# An antibody Fv against a Bacteroidota DinB superfamily protein

The starting design was an antibody Fv that sat across helices and loops of a DinB superfamily protein from Bacteroidota, mostly through its heavy chain. All structures and effects here were predicted, with no input from binding measurements.

Target: MTTEFTQLFSRDLDRLQAEIQAFRKESNLWMTKGDIKNSAGNLCLHLMGNLRTYIGRNMGSYAYVRDRDAEFALKDIPAEIVLNQIKETKALVVATLTQMAPEDLEAPHKEEVFGYAMSNRYFLLHLLAHLSYHLGQINYLRRVLEE

Starting Fv, numbered sequentially along each chain: VH: EVQLVQSGPELKKPGASVKVSCKASGYIDDDYLENWVRQAPGQGLEWMGWIESLFGVPTYADDFKGRFVFSLDTSVSTAYLQISSLKAEDTAVYYCERIFGVSNWGQGTLVTVSS VL: DIQVTQSPSSLSASVGDRVTITCITSTDTKHSVNWYQQKPGKVPKLLISGMGKLQPGVPSRFSGSGSGTDFTLTISSLQPEDVATYYCLQPGRTPRTFGQGTKVEIK

Structure prediction before any mutation:
Amino acid sequence: MTTEFTQLFSRDLDRLQAEIQAFRKESNLWMTKGDIKNSAGNLCLHLMGNLRTYIGRNMGSYAYVRDRDAEFALKDIPAEIVLNQIKETKALVVATLTQMAPEDLEAPHKEEVFGYAMSNRYFLLHLLAHLSYHLGQINYLRRVLEE
Amino acid sequence: EVQLVQSGPELKKPGASVKVSCKASGYIDDDYLENWVRQAPGQGLEWMGWIESLFGVPTYADDFKGRFVFSLDTSVSTAYLQISSLKAEDTAVYYCERIFGVSNWGQGTLVTVSS
Amino acid sequence: DIQVTQSPSSLSASVGDRVTITCITSTDTKHSVNWYQQKPGKVPKLLISGMGKLQPGVPSRFSGSGSGTDFTLTISSLQPEDVATYYCLQPGRTPRTFGQGTKVEIK
Repeated sequence: MTTEFTQLFSRDLDRLQAEIQAFRKESNLWMTKGDIKNSAGNLCLHLMGNLRTYIGRNMGSYAYVRDRDAEFALKDIPAEIVLNQIKETKALVVATLTQMAPEDLEAPHKEEVFGYAMSNRYFLLHLLAHLSYHLGQINYLRRVLEE
Repeated sequence: EVQLVQSGPELKKPGASVKVSCKASGYIDDDYLENWVRQAPGQGLEWMGWIESLFGVPTYADDFKGRFVFSLDTSVSTAYLQISSLKAEDTAVYYCERIFGVSNWGQGTLVTVSS
Repeated sequence: DIQVTQSPSSLSASVGDRVTITCITSTDTKHSVNWYQQKPGKVPKLLISGMGKLQPGVPSRFSGSGSGTDFTLTISSLQPEDVATYYCLQPGRTPRTFGQGTKVEIK
């Protein structure tokens, strides 16, 4: 299972990189339209904070102080900086997952994020679905803004 | 900081239906767990179930399977509780609670069922 | 379903007193309990999450402890604003279950 998680998180973080690179107008990273509540840039910051916290910090040994409010409040970060942060997040996620023993997957996650206990395996499935969900949002928001 | 604002009090007759809304006023992402909690007059808290925002999949406590339906409209950041075939014992305050890391509660919605 | 029993059902204590509320689950869910506070006429508020974590803005006089089936909420020095009903919730098994509540008053 750790091999599959490593492959799929790596694949989808590469997709995130590609989605940010595909913005022709950098300012569009920080814009919304209609009923869309979060910009592509903010969703990307959120994904990186989420994965660094729950995979890097909680399943690995990396120090990280999350500022979730900043993930949704920051604006106008240069795309080059965002792209470098995605690369760093991918490296941290891959390093953490490759170091996990198979028994670590069945261990309870250190934090009861939803107010109930879950295994690291269950939470990794949730986190992968969460990454893919926001990738879809980013893709469609880009296509709406850049048409 | 998320604020949850619920719809106003409802007075209903037995056999009617009601739909309680719970709207987030500060936007938060689509990754949260929405709990529904009931409190009958003078009684304690009773967990009704939850709905997962990412996939929209509800889970109900056994006593709330059937007449109680949770739903989400993420485009307007709103959760719904629908209660059909209302009974007098459904008279209660209904709370929404949103969880991801932190817990935020709506102000409650009084549903009164009397003939 | 996991039964959750709180004791006492109510208590009356003086300002500054140490207050202890117990919560017993019918089986070991392998998790701690959540503690909620509901002041008169107000909505419930999470005080302590299942890992014993104090929620932001909750005074340090509140603490949670216990393991297995026996859990305790402690108020080290009761204050007037602590008048409320306190609920434990077992979050480890679906359906999640609340205790019946403990009413705390000042005397």

Heavy-chain CDR-H1 reached target K37, N38, R68, H126 and H130, while CDR-H2 extended to target Y133. The target loop from E112 to A117 met all three heavy-chain CDRs, plus CDR-L1 and CDR-L3. This design was the first lead.

## Heavy-chain L54I and F100Q, light-chain M51A and P91A

Heavy-chain L54 lay against target Y133, and F100, in CDR-H3, against target Y54, V113 and F114. Light-chain M51 grazed target K110 and E112, and P91 met target Y116. The mutant ranked worse and could not be placed reliably. Lost nonpolar contact may have contributed, but no single replacement could be blamed.

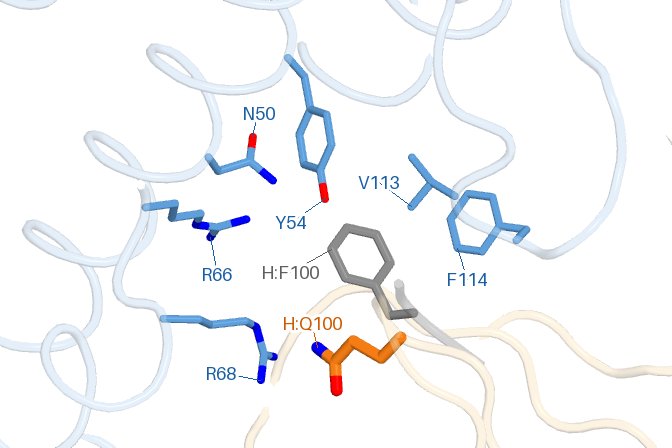
Heavy-chain F100Q overlaid on the earlier pose near target Y54, V113 and F114, with the old side chain gray, the new one orange and target residues blue. These views use one predicted model apiece and draw its polar contacts as dashes; the text goes by what most predictions agree on, which may be fewer bonds.

## Heavy-chain F55Q and F100T, light-chain R96N

Heavy-chain F55 had no consistent partner, F100 occupied its hydrophobic patch, and light-chain R96 hydrogen-bonded to the target G115 backbone. The ranking stayed about level, and the lead was kept. Q55 brushed target Y122, T100 skimmed target R68 and V113, and N96 lost the bond. New hydrogen bonds, from the heavy-chain I28 backbone to target N38 and from heavy-chain E52 to target Y116, may have compensated.

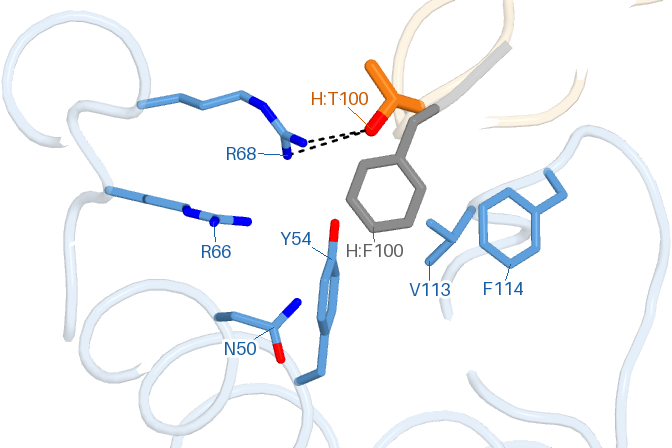
Heavy-chain F100T near target Y54, R68, V113 and F114.

## Heavy-chain D31G

D31, in CDR-H1, hydrogen-bonded to target H126 and rested against H130. With glycine there, the Fv was less likely to bind, by the model, and had no dependable pose. A carboxylate suits histidine's hydrogen-bond donors; glycine offers no such side chain and may also have loosened the loop.

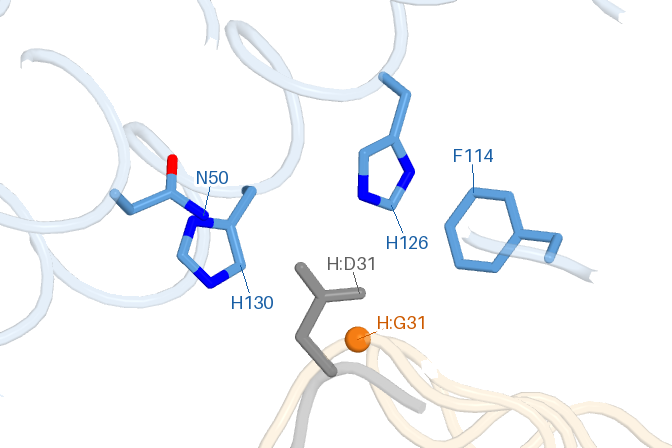
Heavy-chain D31G beside target H126 and H130.

## Heavy-chain D29L

D29, in the same loop, formed a salt bridge with target R68. The modelled interaction got weaker, and the pose became uncertain. Swapping a negative charge for a hydrocarbon beside an arginine was the probable cost.

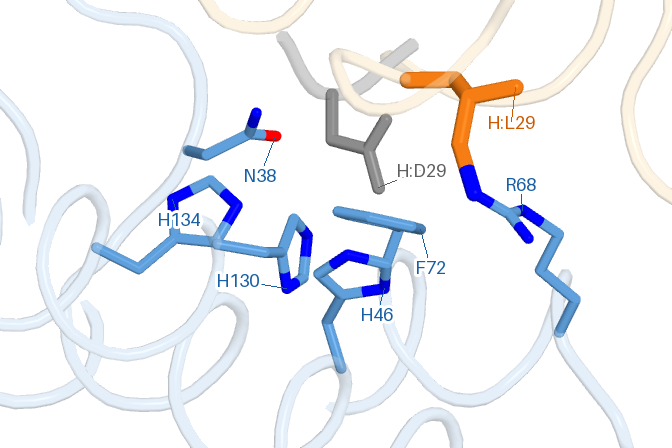
Heavy-chain D29L near target R68 and F72.

## Heavy-chain Y27N and I28G, light-chain P91Y

Heavy-chain Y27 leaned on target K37 and N38, hydrogen-bonding to the latter, while I28 made no lasting contact. Light-chain P91, in CDR-L3, touched target Y116. This mutant ranked better and became the current lead.

N27 now met target F72, and the G28 backbone hydrogen-bonded to target R68. Y91 lay along target E112, G115 and Y116 and hydrogen-bonded to E112, although light-chain H31 lost target A117. Tyrosine's broad ring and hydroxyl plausibly suited this partly polar loop, but the CDR-H1 replacements could also explain the gain.

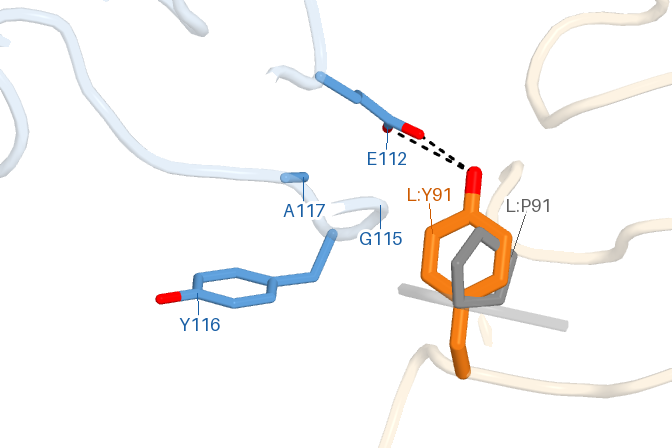
Light-chain P91Y beside target E112, G115 and Y116.

## Heavy-chain L33Q, L54N and F100L

L33 contacted target F114 and Y116, L54 sat on target H130 and Y133, and F100 touched target Y54, R68, V113 and F114. The mutant ranked far worse than the current lead, with no credible placement. Putting polar amides where two leucines had covered aromatic rings was a likely cause, though neither was tested alone.

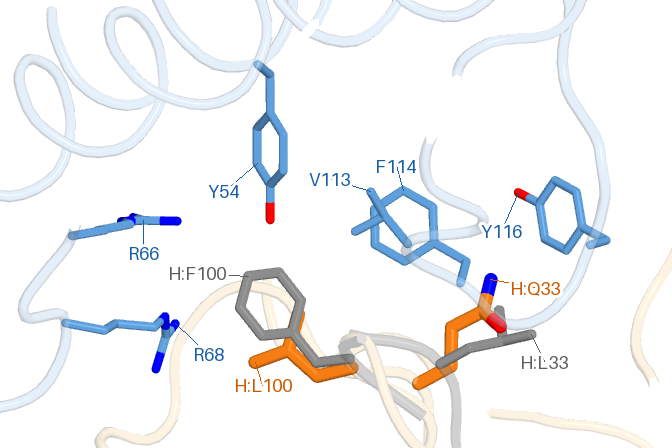
Heavy-chain F100L and L33Q with target Y54, R68, F114 and Y116.

## Heavy-chain G28L, D31N, F55V and I99V

G28 bonded through its backbone to target R68, and D31 engaged target F114, H126 and H130. F55 grazed target A129 and Y133, while I99 lay on target F114 and G115. The modelled interaction got much weaker, and no clear pose emerged. Losing the charge at 31 would fit the D31G result, but bulk at 28 or the smaller valines could also have hurt.

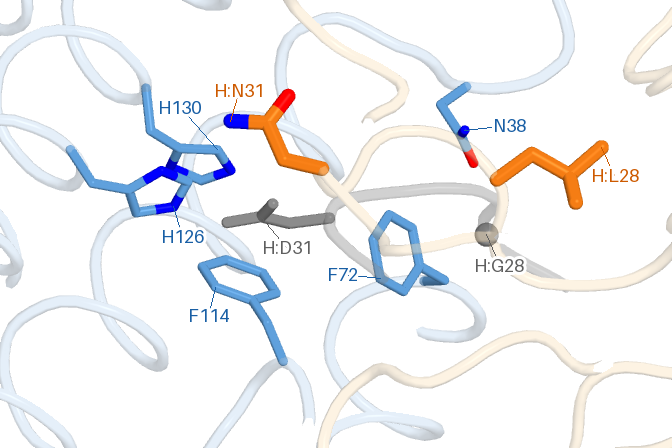
Heavy-chain D31N and G28L with target N38, F72, H126 and H130.

## Light-chain R96S

R96, in CDR-L3, hydrogen-bonded to the target G115 backbone. The serine mutant ranked worse. S96 found no regular partner, presumably being too short to reach. Heavy-chain E52 again gained a bond to target Y116, evidently not enough by itself; the earlier R96N loss may have been offset by its companion replacements.

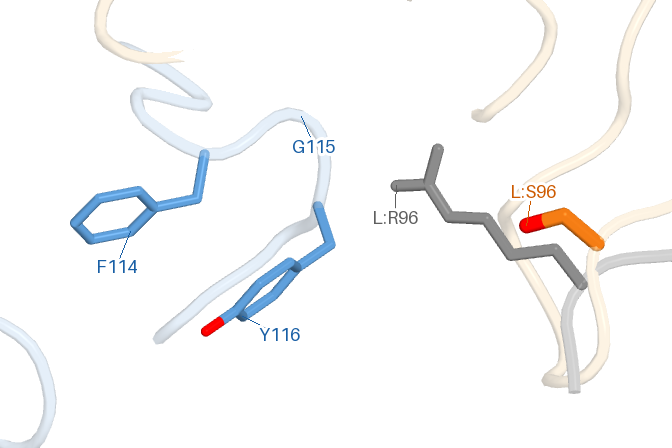
Light-chain R96S near target F114, G115 and Y116.

## Heavy-chain F55L, I99K, F100Y and G101F

F55 lightly touched target A129 and Y133. In CDR-H3, I99 and F100 both met target F114, and G101 formed a backbone-to-backbone hydrogen bond with target V113. By the model, this mutant was far less likely to bind, and its position was unresolved. A charge against F114 or a bulky ring at 101 may have disrupted the close fit.

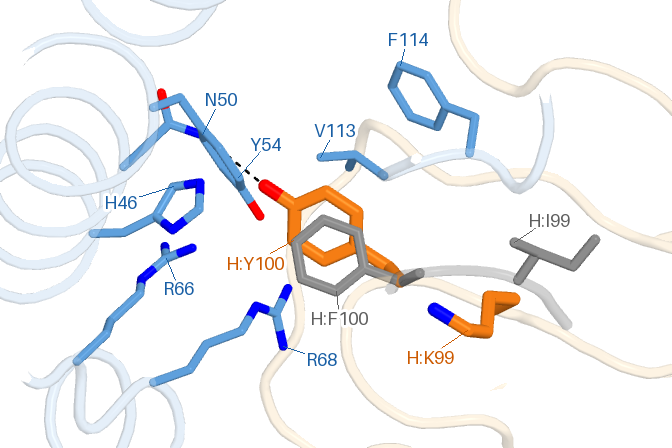
Heavy-chain F100Y and I99K with target Y54, R68, V113 and F114.

## Heavy-chain G26D and D30K, light-chain G50Y

Heavy-chain G26 just reached target K37, D30 skimmed target R68 and H134, and light-chain G50 had no persistent contact. The mutant ranked far worse and lacked a trustworthy pose. Such faint contacts did not explain the drop; charge reversal near R68 or the loss of two flexible glycines might.

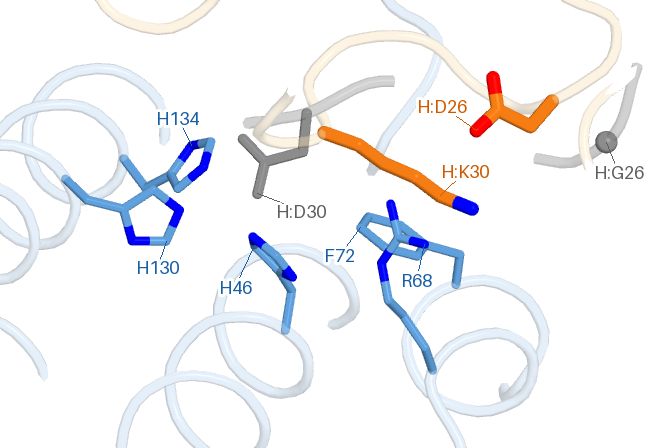
Heavy-chain D30K and G26D with target R68, F72 and H134.

## Heavy-chain G28A, F100L and G101N, light-chain H31K

Heavy-chain G28 and G101 made backbone bonds to target R68 and V113, respectively, and F100 covered target Y54, R68, V113 and F114. Light-chain H31 no longer engaged the target. The modelled interaction got stronger, and all four replacements passed into the current lead.

N101 kept the V113 bond and added hydrogen bonds to target Y54, R68 and E111. L100 retained only R68, A28 brushed target K37 and N38, and light-chain K31 remained unengaged. Heavy-chain F55 settled onto target A129. Asparagine, which both donates and accepts hydrogen bonds, was the most plausible contributor, though it was not isolated.

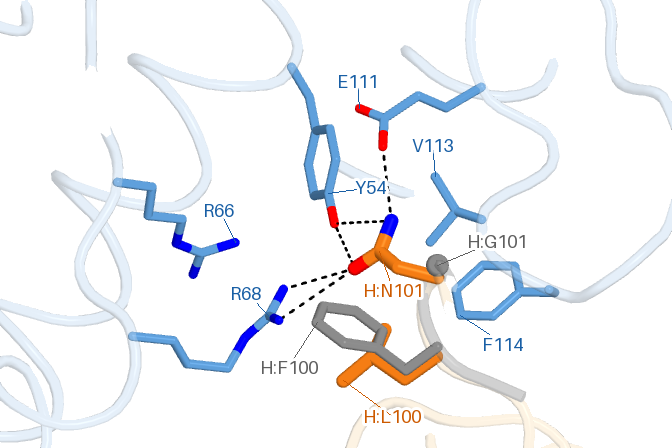
Heavy-chain F100L and G101N with target Y54, R68, E111 and V113.

## Heavy-chain D29E

D29 paired with target R68 and rested on F72. The mutant was about as likely to bind, by the model, and the lead stood. E29 made only glancing contact with target K37, N38, R68 and F72. Since leucine had hurt here, negative charge near these basic residues may have mattered more than the exact salt bridge.

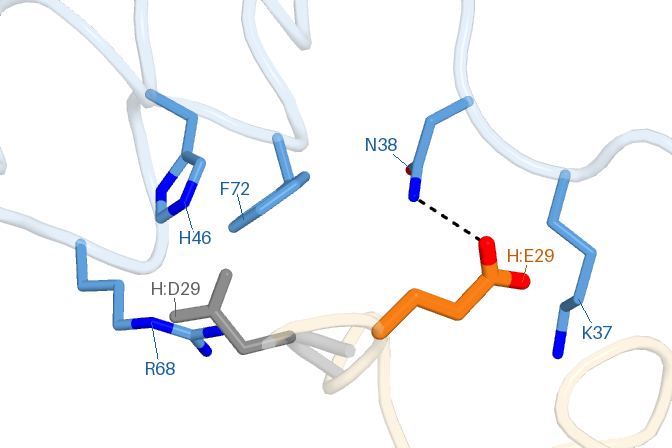
Heavy-chain D29E among target K37, N38, R68 and F72.

## Heavy-chain G26S and D29L, light-chain Y91A

Heavy-chain G26 now had no regular partner, and D29 held target R68 and F72. Light-chain Y91 spanned target E112, G115 and Y116. The ranking was far worse. S26 grazed target D69, L29 shifted to target N38, and A91 only skimmed G115 and Y116, losing the E112 bond. Two separate anchors had gone, and their costs probably added up.

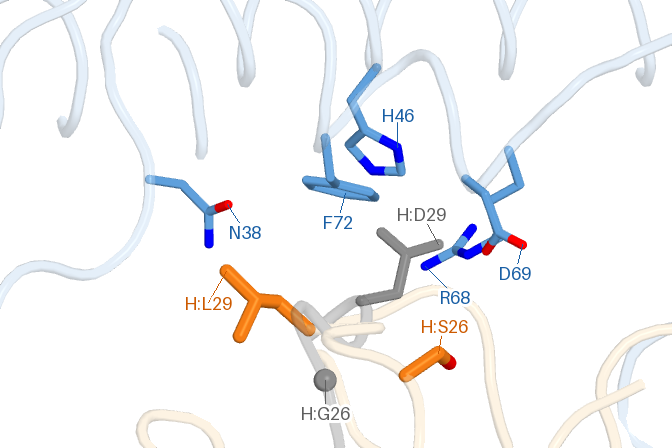
Heavy-chain D29L and G26S with target N38, R68, D69 and F72.

## Heavy-chain D30Y, D31N and L54H, light-chain Y91F

Heavy-chain D30 brushed target Y133, H134 and Q137, and D31 bonded to target H126. L54 nestled among target H126, A129, H130 and Y133, while light-chain Y91 bonded to target E112. The modelled interaction became much weaker, leaving the pose in doubt. Two acids, a hydrophobic contact and a hydroxyl were altered together, so the cause could not be singled out.

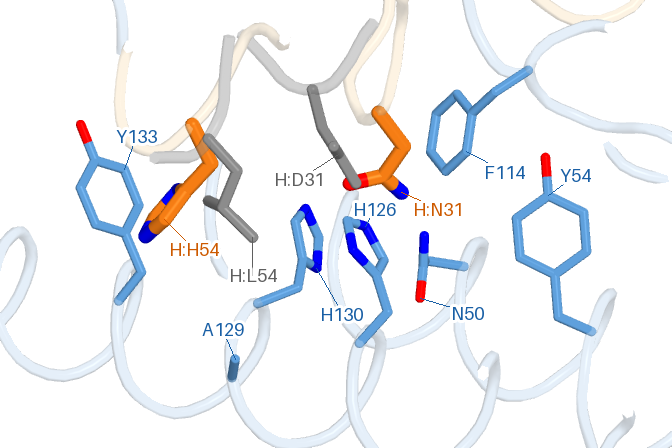
Heavy-chain L54H and D31N overlaid on the earlier pose near target H126, A129, H130 and Y133.

## Heavy-chain N27M

N27, in CDR-H1, lay against target F72. The methionine mutant was more likely to bind, by the model, and became the current lead. M27 itself had no sustained target contact, but heavy-chain A28 took over F72. The benefit was therefore probably indirect, perhaps a reseating of the loop.

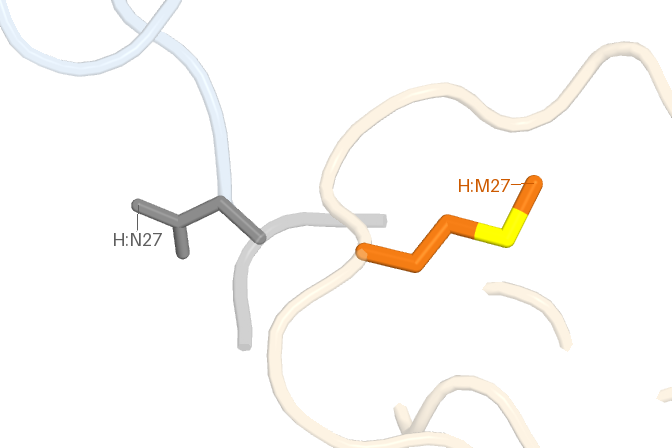
Heavy-chain N27M, with the old binder overlaid on the new pose and no target residue close enough to draw.

## The resulting design and what the target wants

The N27M mutant was the best overall, ranking far better than the start, with a confidently predicted interface. It carried heavy-chain Y27M, I28A, F100L and G101N, and light-chain H31K and P91Y.

Final Fv: VH: EVQLVQSGPELKKPGASVKVSCKASGMADDDYLENWVRQAPGQGLEWMGWIESLFGVPTYADDFKGRFVFSLDTSVSTAYLQISSLKAEDTAVYYCERILNVSNWGQGTLVTVSS VL: DIQVTQSPSSLSASVGDRVTITCITSTDTKKSVNWYQQKPGKVPKLLISGMGKLQPGVPSRFSGSGSGTDFTLTISSLQPEDVATYYCLQYGRTPRTFGQGTKVEIK

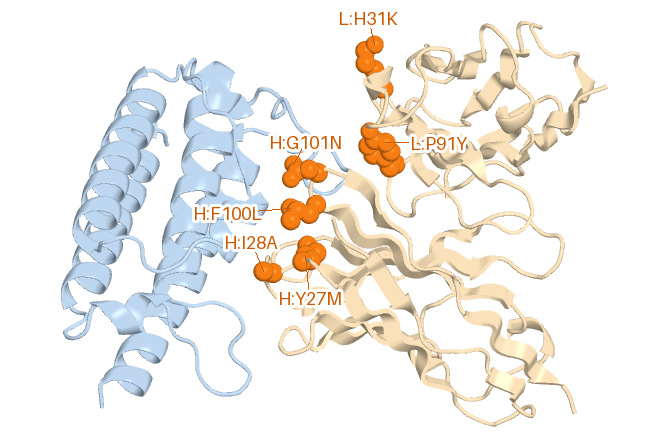
The final complex, with the target pale blue, the binder pale orange and side chains that differ from the start as orange spheres.

The predictions favored acids in heavy-chain CDR-H1: aspartate or glutamate at 29 near target R68, and aspartate at 31 against target H126 and H130. They also favored a long donor, light-chain R96, for the target G115 backbone. Single replacements supported all three positions.

Evidence from combined replacements and contacts favored hydrophobic heavy-chain L33, W50 and I99 around target F114 and Y116, and L54 on target H130 and Y133. It also pointed to a small heavy-chain residue at 28, asparagine at 101 for target Y54, R68 and E111, and light-chain tyrosine at 91 for target E112. Heavy-chain 100 did not need an aromatic ring, and methionine outranked asparagine at 27.

The predictions argued against removing the CDR-H1 acids or cutting light-chain R96 back to serine and, less certainly, against polar or charged side chains at the hydrophobic heavy-chain positions 33, 54 and 99.